# Mutating a nanobody against a helix-turn-helix protein

A leucine lies among the charged and aromatic side chains of one helix in the target, a helix-turn-helix protein from Eubacteriales. The binder modeled against this surface is a nanobody. All structures here, and all gains, losses and neutral effects, are computed rather than measured.

Target sequence: MTREEKAKKLAKLLEYERLKRGMTQQEFSELLGIPRSSVTSYLLGNTLPGAKKIKIISQKLNLDIPKLLIE

Starting nanobody: QVQLVESGGGLVQPGGSLRLSCAASGFLSSFISVGWYRQAPGKQRELVARFSSTGITYYADSVKGRFTISGDNAKNTVYLQMNSLKPEDTAVYYCNAEAVGLWSGGREYNYWGQGTQVTVSS

A model of the two together, with the target as the first chain:
Amino acid sequence: MTREEKAKKLAKLLEYERLKRGMTQQEFSELLGIPRSSVTSYLLGNTLPGAKKIKIISQKLNLDIPKLLIE
Amino acid sequence: QVQLVESGGGLVQPGGSLRLSCAASGFLSSFISVGWYRQAPGKQRELVARFSSTGITYYADSVKGRFTISGDNAKNTVYLQMNSLKPEDTAVYYCNAEAVGLWSGGREYNYWGQGTQVTVSS
């Protein structure tokens, strides 16, 4: 999978989790501890977070994001 | 401003169906997500279903397989098709939209309808 394909797949996963939790984009950025502009870019599939941020996101959401991206 | 008006509520027997509508003005191309909440007397409001402008849909576990959220962009309307209704589905159903105004400086706003009563009773 290309970086672009991973970014699109992550975007879908994150948007689903945001909707499930009933959060605005701002509230979701606060949950993740990541600036809102970065989270918005991830939700649109425009950028792929680096490994450090993927670890933070995985911990905050209690999901194995790396594993979910390769399925 | 965005205004939301719900309709389609009513009294129905268990196992019946209802289709709720939420008509909106002025936000078709600018919405972030739109969905349905419900609140039964003495209970907290709960998320039922939500649709994102990126095409992602979420359903609460209690309604999966029975309820379907959909939209009609030409009519600025979102729907909740409710099948196989149960007495525990009795609640006031509220439409909610998350939107960013064109001139809002990126601020998100949440807009609520006034609600429509759904009663499932024999």

Numbering is sequential along each chain and follows no antibody scheme. The leucine is target L19, in a helix with K12, E15, Y16, R18 and K20. A loop from G22 to T24 leads to Q25, Q26 and E27, with R36 nearby. The nanobody's CDR2 covers the L19 helix, while its CDR3 reaches R18, T24, Q25, Q26 and R36. Each trial mutates the running best, initially the starting nanobody.

## Trial 1: I32M/S33N/T57I/Y58L

The I32M/S33N/T57I/Y58L variant is predicted to be a far weaker binder than the running best. In the original CDR1, I32 rests against target Q25 and S33 grazes R18 and L19. In CDR2, T57 is peripheral, while Y58 covers target Y16, L19 and K20. The variant cannot be placed reliably, so its contacts are unknown. Losing the broad tyrosine ring may matter, but no mutation is isolated.

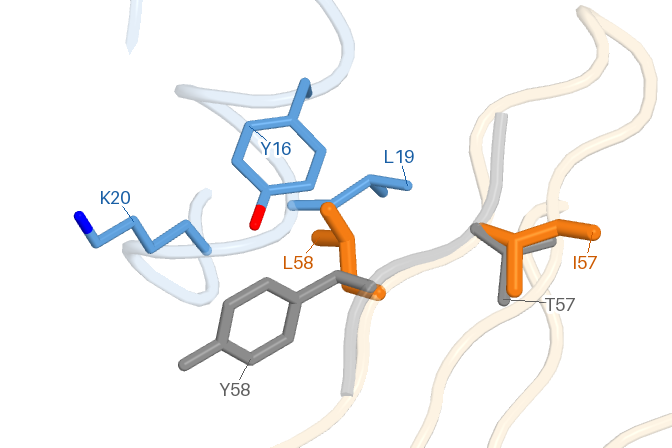
Y58L and T57I laid onto the earlier pose near target Y16, L19 and K20, with old side chains gray, new ones orange and target residues blue. Each close-up shows one of several predicted models, with close polar atoms joined by dashes; some don't hold up in repeat predictions, and the text doesn't count them.

## Trial 2: R50K/S52M/T54H/E108Q

When R50K/S52M/T54H/E108Q is modeled, the complex is strongly destabilized. In the starting CDR2, R50 lies against target L19, S52 hydrogen-bonds to E15, and T54 skims E15 and L43. E108 in CDR3 forms a salt bridge with target R36. Methionine lacks serine's hydroxyl and glutamine lacks glutamate's charge, so two polar links are plausibly compromised, although no dependable pose emerges to show it.

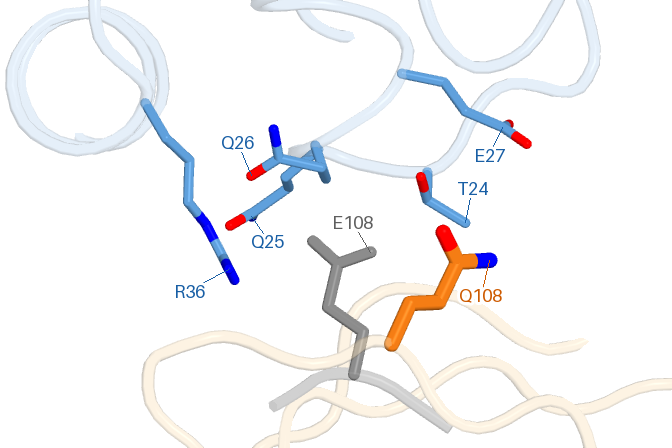
E108Q laid onto the earlier pose beside target T24, Q25, Q26, E27 and R36.

## Trial 3: R50Y/T54Q/I56P/T57K

Upon R50Y/T54Q/I56P/T57K, the complex is expected to form much less readily. All four mutations fall in CDR2, where I56 originally fits against target K12, E15, Y16 and L19. Proline could distort the backbone there, and a rigid tyrosine at 50 could crowd target L19. The binding geometry is again uncertain, leaving both explanations untested.

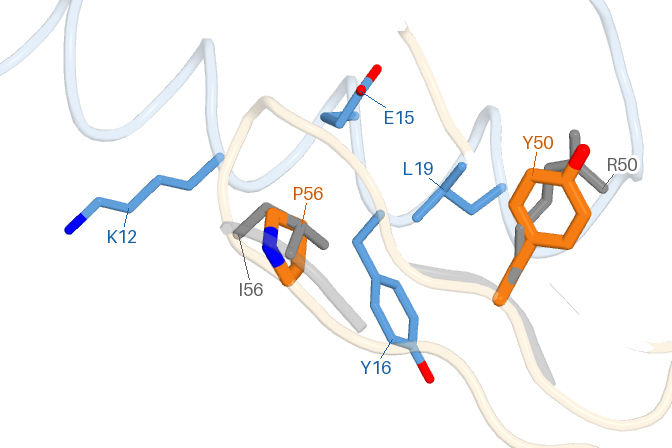
I56P and R50Y laid onto the earlier pose near target K12, E15, Y16 and L19.

## Trial 4: S52T

The S52T variant is predicted to associate less readily than the running best. Serine at this CDR2 position hydrogen-bonds to target E15 and fits closely against E15 and L19. Threonine loses the bond and only brushes them. Binder I56 also loses contact with target Y16, and binder E98 with target T24. The added methyl group may keep the hydroxyl from approaching its partner.

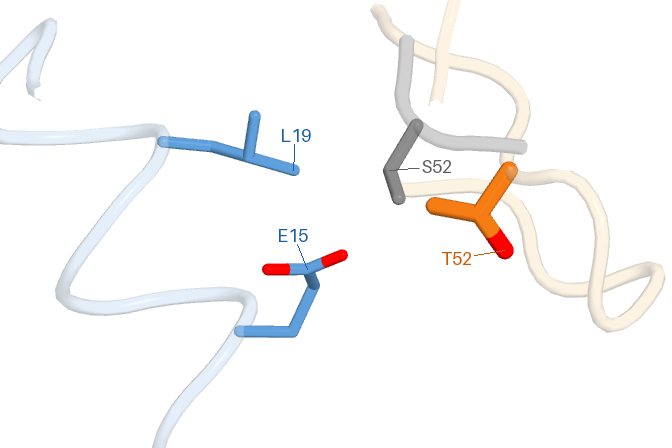
S52T beside target E15 and L19.

## Trial 5: S52A

As a variant of the running best, S52A is a much weaker binder in the model. Alanine preserves the packing against target E15 and L19 but has no hydroxyl to offer E15. Both replacements tested alone lose this hydrogen bond, which suggests that position 52 needs a small, accurately placed donor. The contacts do not explain why alanine fares worse than threonine.

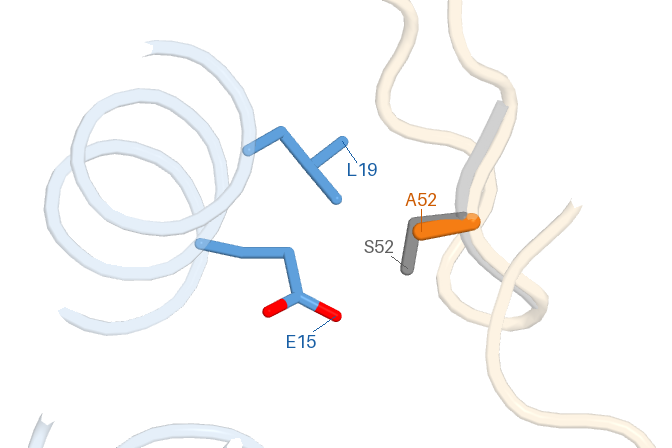
S52A with target E15 and L19.

## Trial 6: I32F/R50L/S52T/E98L

Modeling I32F/R50L/S52T/E98L destabilizes the complex. In CDR3, leucine at 98 gives up the salt bridge to target R18 and the hydrogen bond to the Q25 backbone. Binder F32 leaves target Q25, T52 again misses the bond to E15, and L50 stays against L19.

The nanobody shifts. Its framework residues Y37 and L47 gain contacts along target L19, K20 and G22, while its I56 withdraws from K12, E15 and Y16. The new contacts apparently fail to compensate. Since S52T is unfavorable alone, the effects of the other mutations remain unclear.

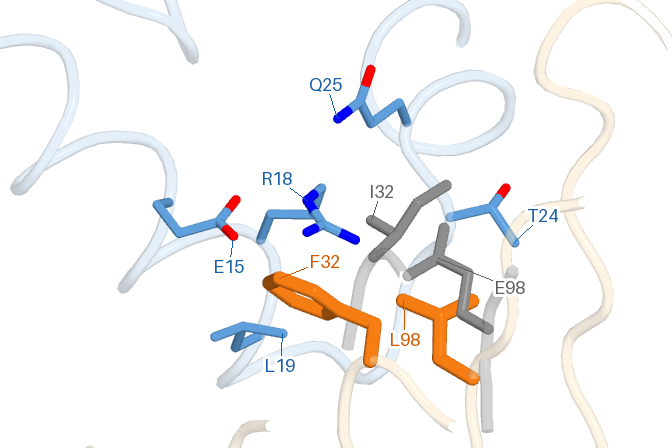
E98L and I32F near target E15, R18, L19, T24 and Q25.

## Trial 7: I56V

Upon I56V, the complex is predicted to form more readily, and this variant becomes the running best. Valine in CDR2 touches the same target residues as isoleucine: K12, E15, Y16 and L19. The contacts therefore do not explain the gain. One possibility is that a branched side chain shorter by one carbon sits more comfortably against the helix.

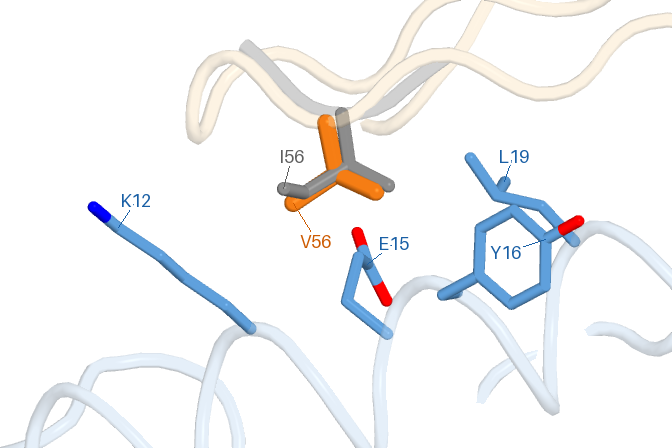
I56V against target K12, E15, Y16 and L19.

## Trial 8: N110R

The N110R variant is expected to associate more readily and takes over as the running best, retaining I56V. Asparagine at this CDR3 position hardly reaches target T24. Arginine forms a salt bridge with target E27 and a hydrogen bond to the G22 backbone, and binder E108 gains packing against target R36. Arginine's length and positive charge appear to bring two unused partners within reach.

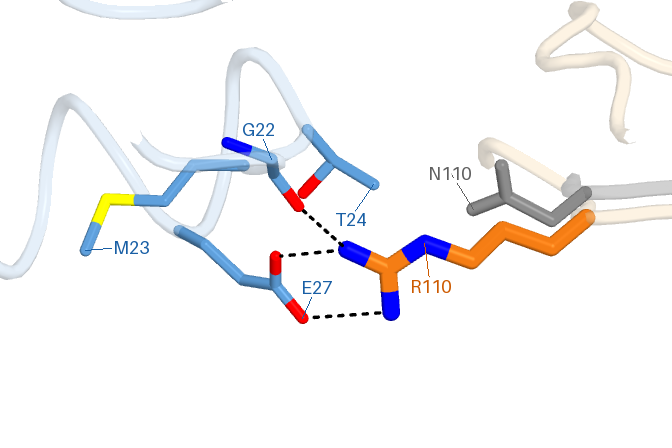
N110R beside target G22, M23, T24 and E27.

## Trial 9: A99T

A99T is predicted to be about as effective a binder as the running best and is not carried forward. Neither alanine nor threonine at this CDR3 position makes lasting contact with the target, so the added hydroxyl presumably has no partner across the interface.

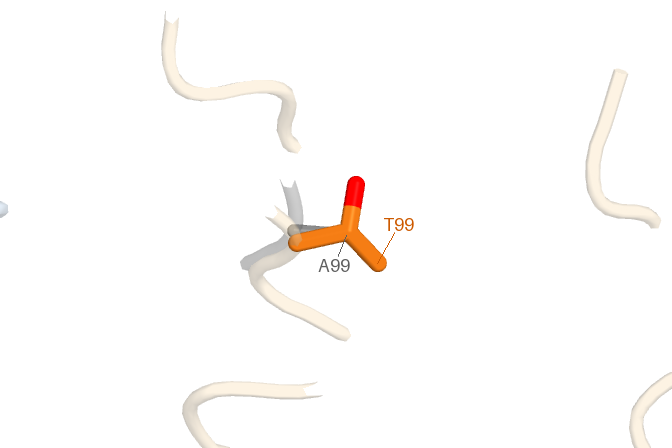
A99T, with no target residue close enough to be drawn.

## Trial 10: I32P/R50G/Y58H/G106S

When I32P/R50G/Y58H/G106S is modeled, the complex is greatly destabilized. Glycine at 50 gives up most of the contact with target L19, and serine at 106 in CDR3 loses the backbone hydrogen bond that glycine makes to target R36. Binder H58 still covers target Y16, L19 and K20, and P32 packs against Q25, which I32 only grazes in the running best. The losses at 50 and 106 are plausible causes, but cannot be separated.

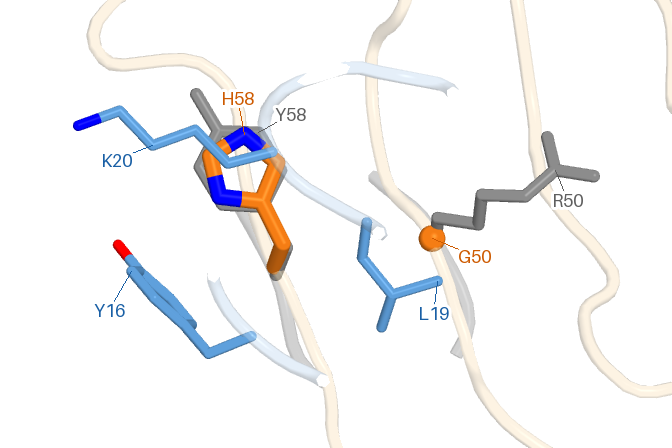
Y58H and R50G near target Y16, L19 and K20.

## Trial 11: F31I

Upon F31I, the modeled complex forms about as readily, and the running best stands. Neither side chain at this CDR1 position steadily touches the target. Binder E98 loses its packing against target T24 at no evident cost, suggesting that this contact is secondary.

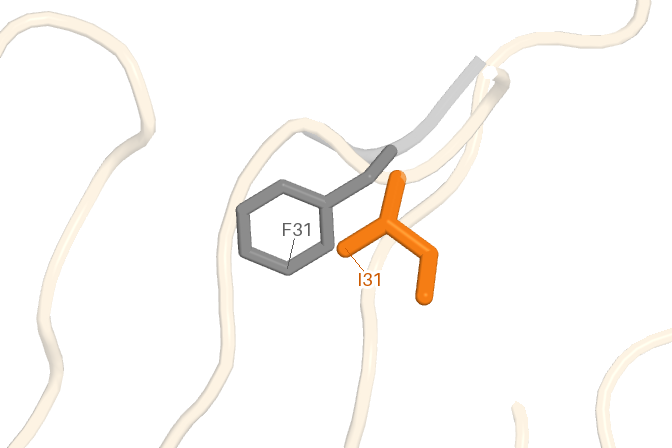
F31I, with no target residue near enough to be shown.

## Trial 12: L28I/F31I/S33V/T54Q

The L28I/F31I/S33V/T54Q variant is predicted to associate more readily and becomes the running best. Binder positions 28 and 31 in CDR1 remain without steady target contact. Valine at 33 packs against target L19, which serine only skims, and glutamine at 54 makes fuller contact with target E15 than threonine does.

Binder R50 also gains hydrogen bonds to the backbone of target R18 and L19, although it comes close to the like charge of R18. Added nonpolar cover for L19 is an attractive explanation, but the gain belongs to the combination. Only F31I has been tested alone, with little effect.

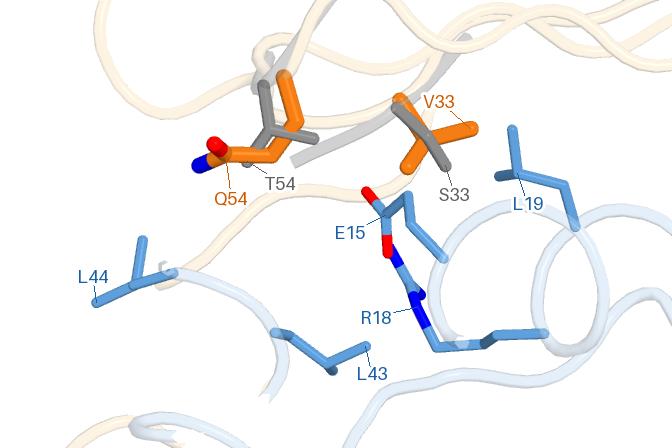
T54Q and S33V near target E15, R18, L19, L43 and L44.

## Trial 13: V56M

As a variant of the running best, V56M is a weaker binder by prediction. Methionine still meets target K12, E15, Y16 and L19, but binder L47, Q54 and E108 lose packing against target K20, E15 and R36, respectively. The longer side chain may nudge the nanobody out of position. Valine's advantage over both isoleucine and methionine suggests that room here is limited.

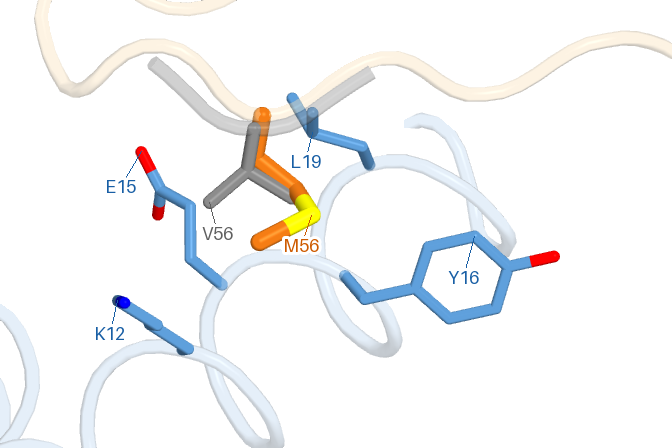
V56M against target K12, E15, Y16 and L19.

## Trial 14: T57I

Modeling T57I leaves the complex essentially unaffected, and the mutation is not kept. Both side chains at this CDR2 position only brush target Y16 and L19, so added hydrophobicity probably has little to act on. Binder Q54 loses its packing against target E15 without a clear penalty, which argues against that contact being essential.

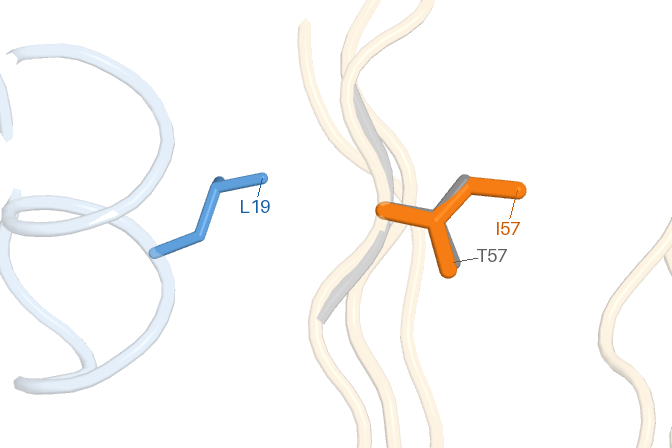
T57I near target L19.

## Trial 15: R110D

Upon R110D, the complex is expected to form far less readily. Aspartate loses both the salt bridge to target E27 and the hydrogen bond to the G22 backbone, keeping only a slight touch on T24. Binder G106 also loses its bond to target R36, while binder Q54 and E108 lose packing on target E15 and T24. Like asparagine, aspartate seems too short to replace arginine, and its negative charge may also be repelled by target E27.

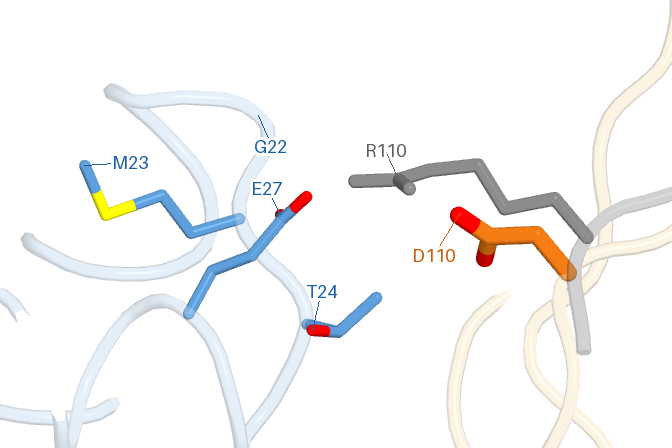
R110D beside target G22, M23, T24 and E27.

## Trial 16: E108L

The E108L variant is predicted to associate much less readily than the running best. Glutamate in CDR3 forms a salt bridge with target R36, hydrogen-bonds to the backbone of Q25 and Q26, and packs against T24, Q25 and R36. Leucine can make none of these polar bonds and merely grazes T24. Binder G106 loses its bond to target R36 as well, suggesting that the carboxylate helps hold this stretch of CDR3 in place.

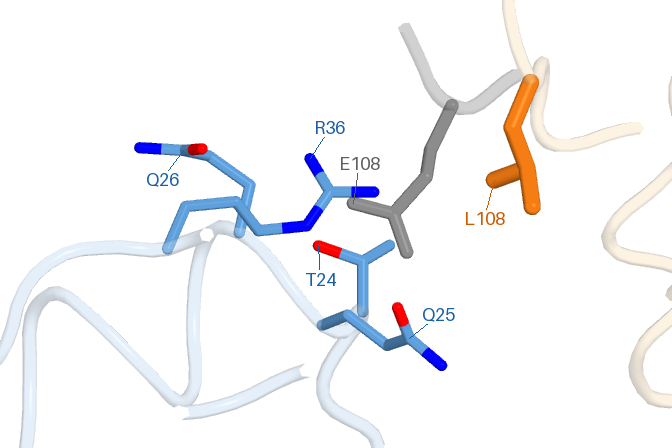
E108L near target T24, Q25, Q26 and R36.

## What the target asks of a binder

The best design overall comes from trial 12 and carries L28I/F31I/S33V/T54Q/I56V/N110R. It is predicted to bind far better than the starting nanobody, with a confidently modeled interface.

Final nanobody: QVQLVESGGGLVQPGGSLRLSCAASGFISSIIVVGWYRQAPGKQRELVARFSSQGVTYYADSVKGRFTISGDNAKNTVYLQMNSLKPEDTAVYYCNAEAVGLWSGGREYRYWGQGTQVTVSS

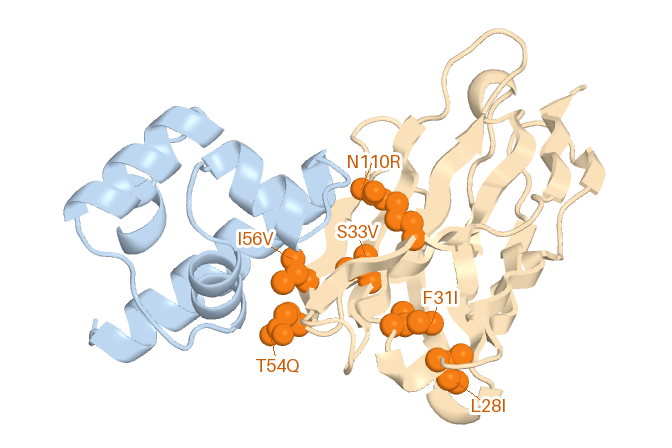
The final complex, with the target pale blue, the binder pale orange and side chains that differ from the start as orange spheres.

On the L19 helix, the predictions favor close packing with precise polar contacts. Binder position 56 does best with compact valine, and position 52 with serine bonded to target E15. Binder V33, R50 and Y58 complete the cover of target L19, and E98 pairs with target R18, although none of these four is tested alone.

Beyond that helix, the predictions favor complementary charges in CDR3: glutamate at 108 for target R36 and the Q25 and Q26 backbone, and arginine at 110 for target E27 and the G22 backbone. Binder positions 31, 57 and 99 tolerate the substitutions tried. The changes to avoid are added bulk at 56, a missing or crowded hydroxyl at 52, a nonpolar side chain at 108 and a short acidic one at 110.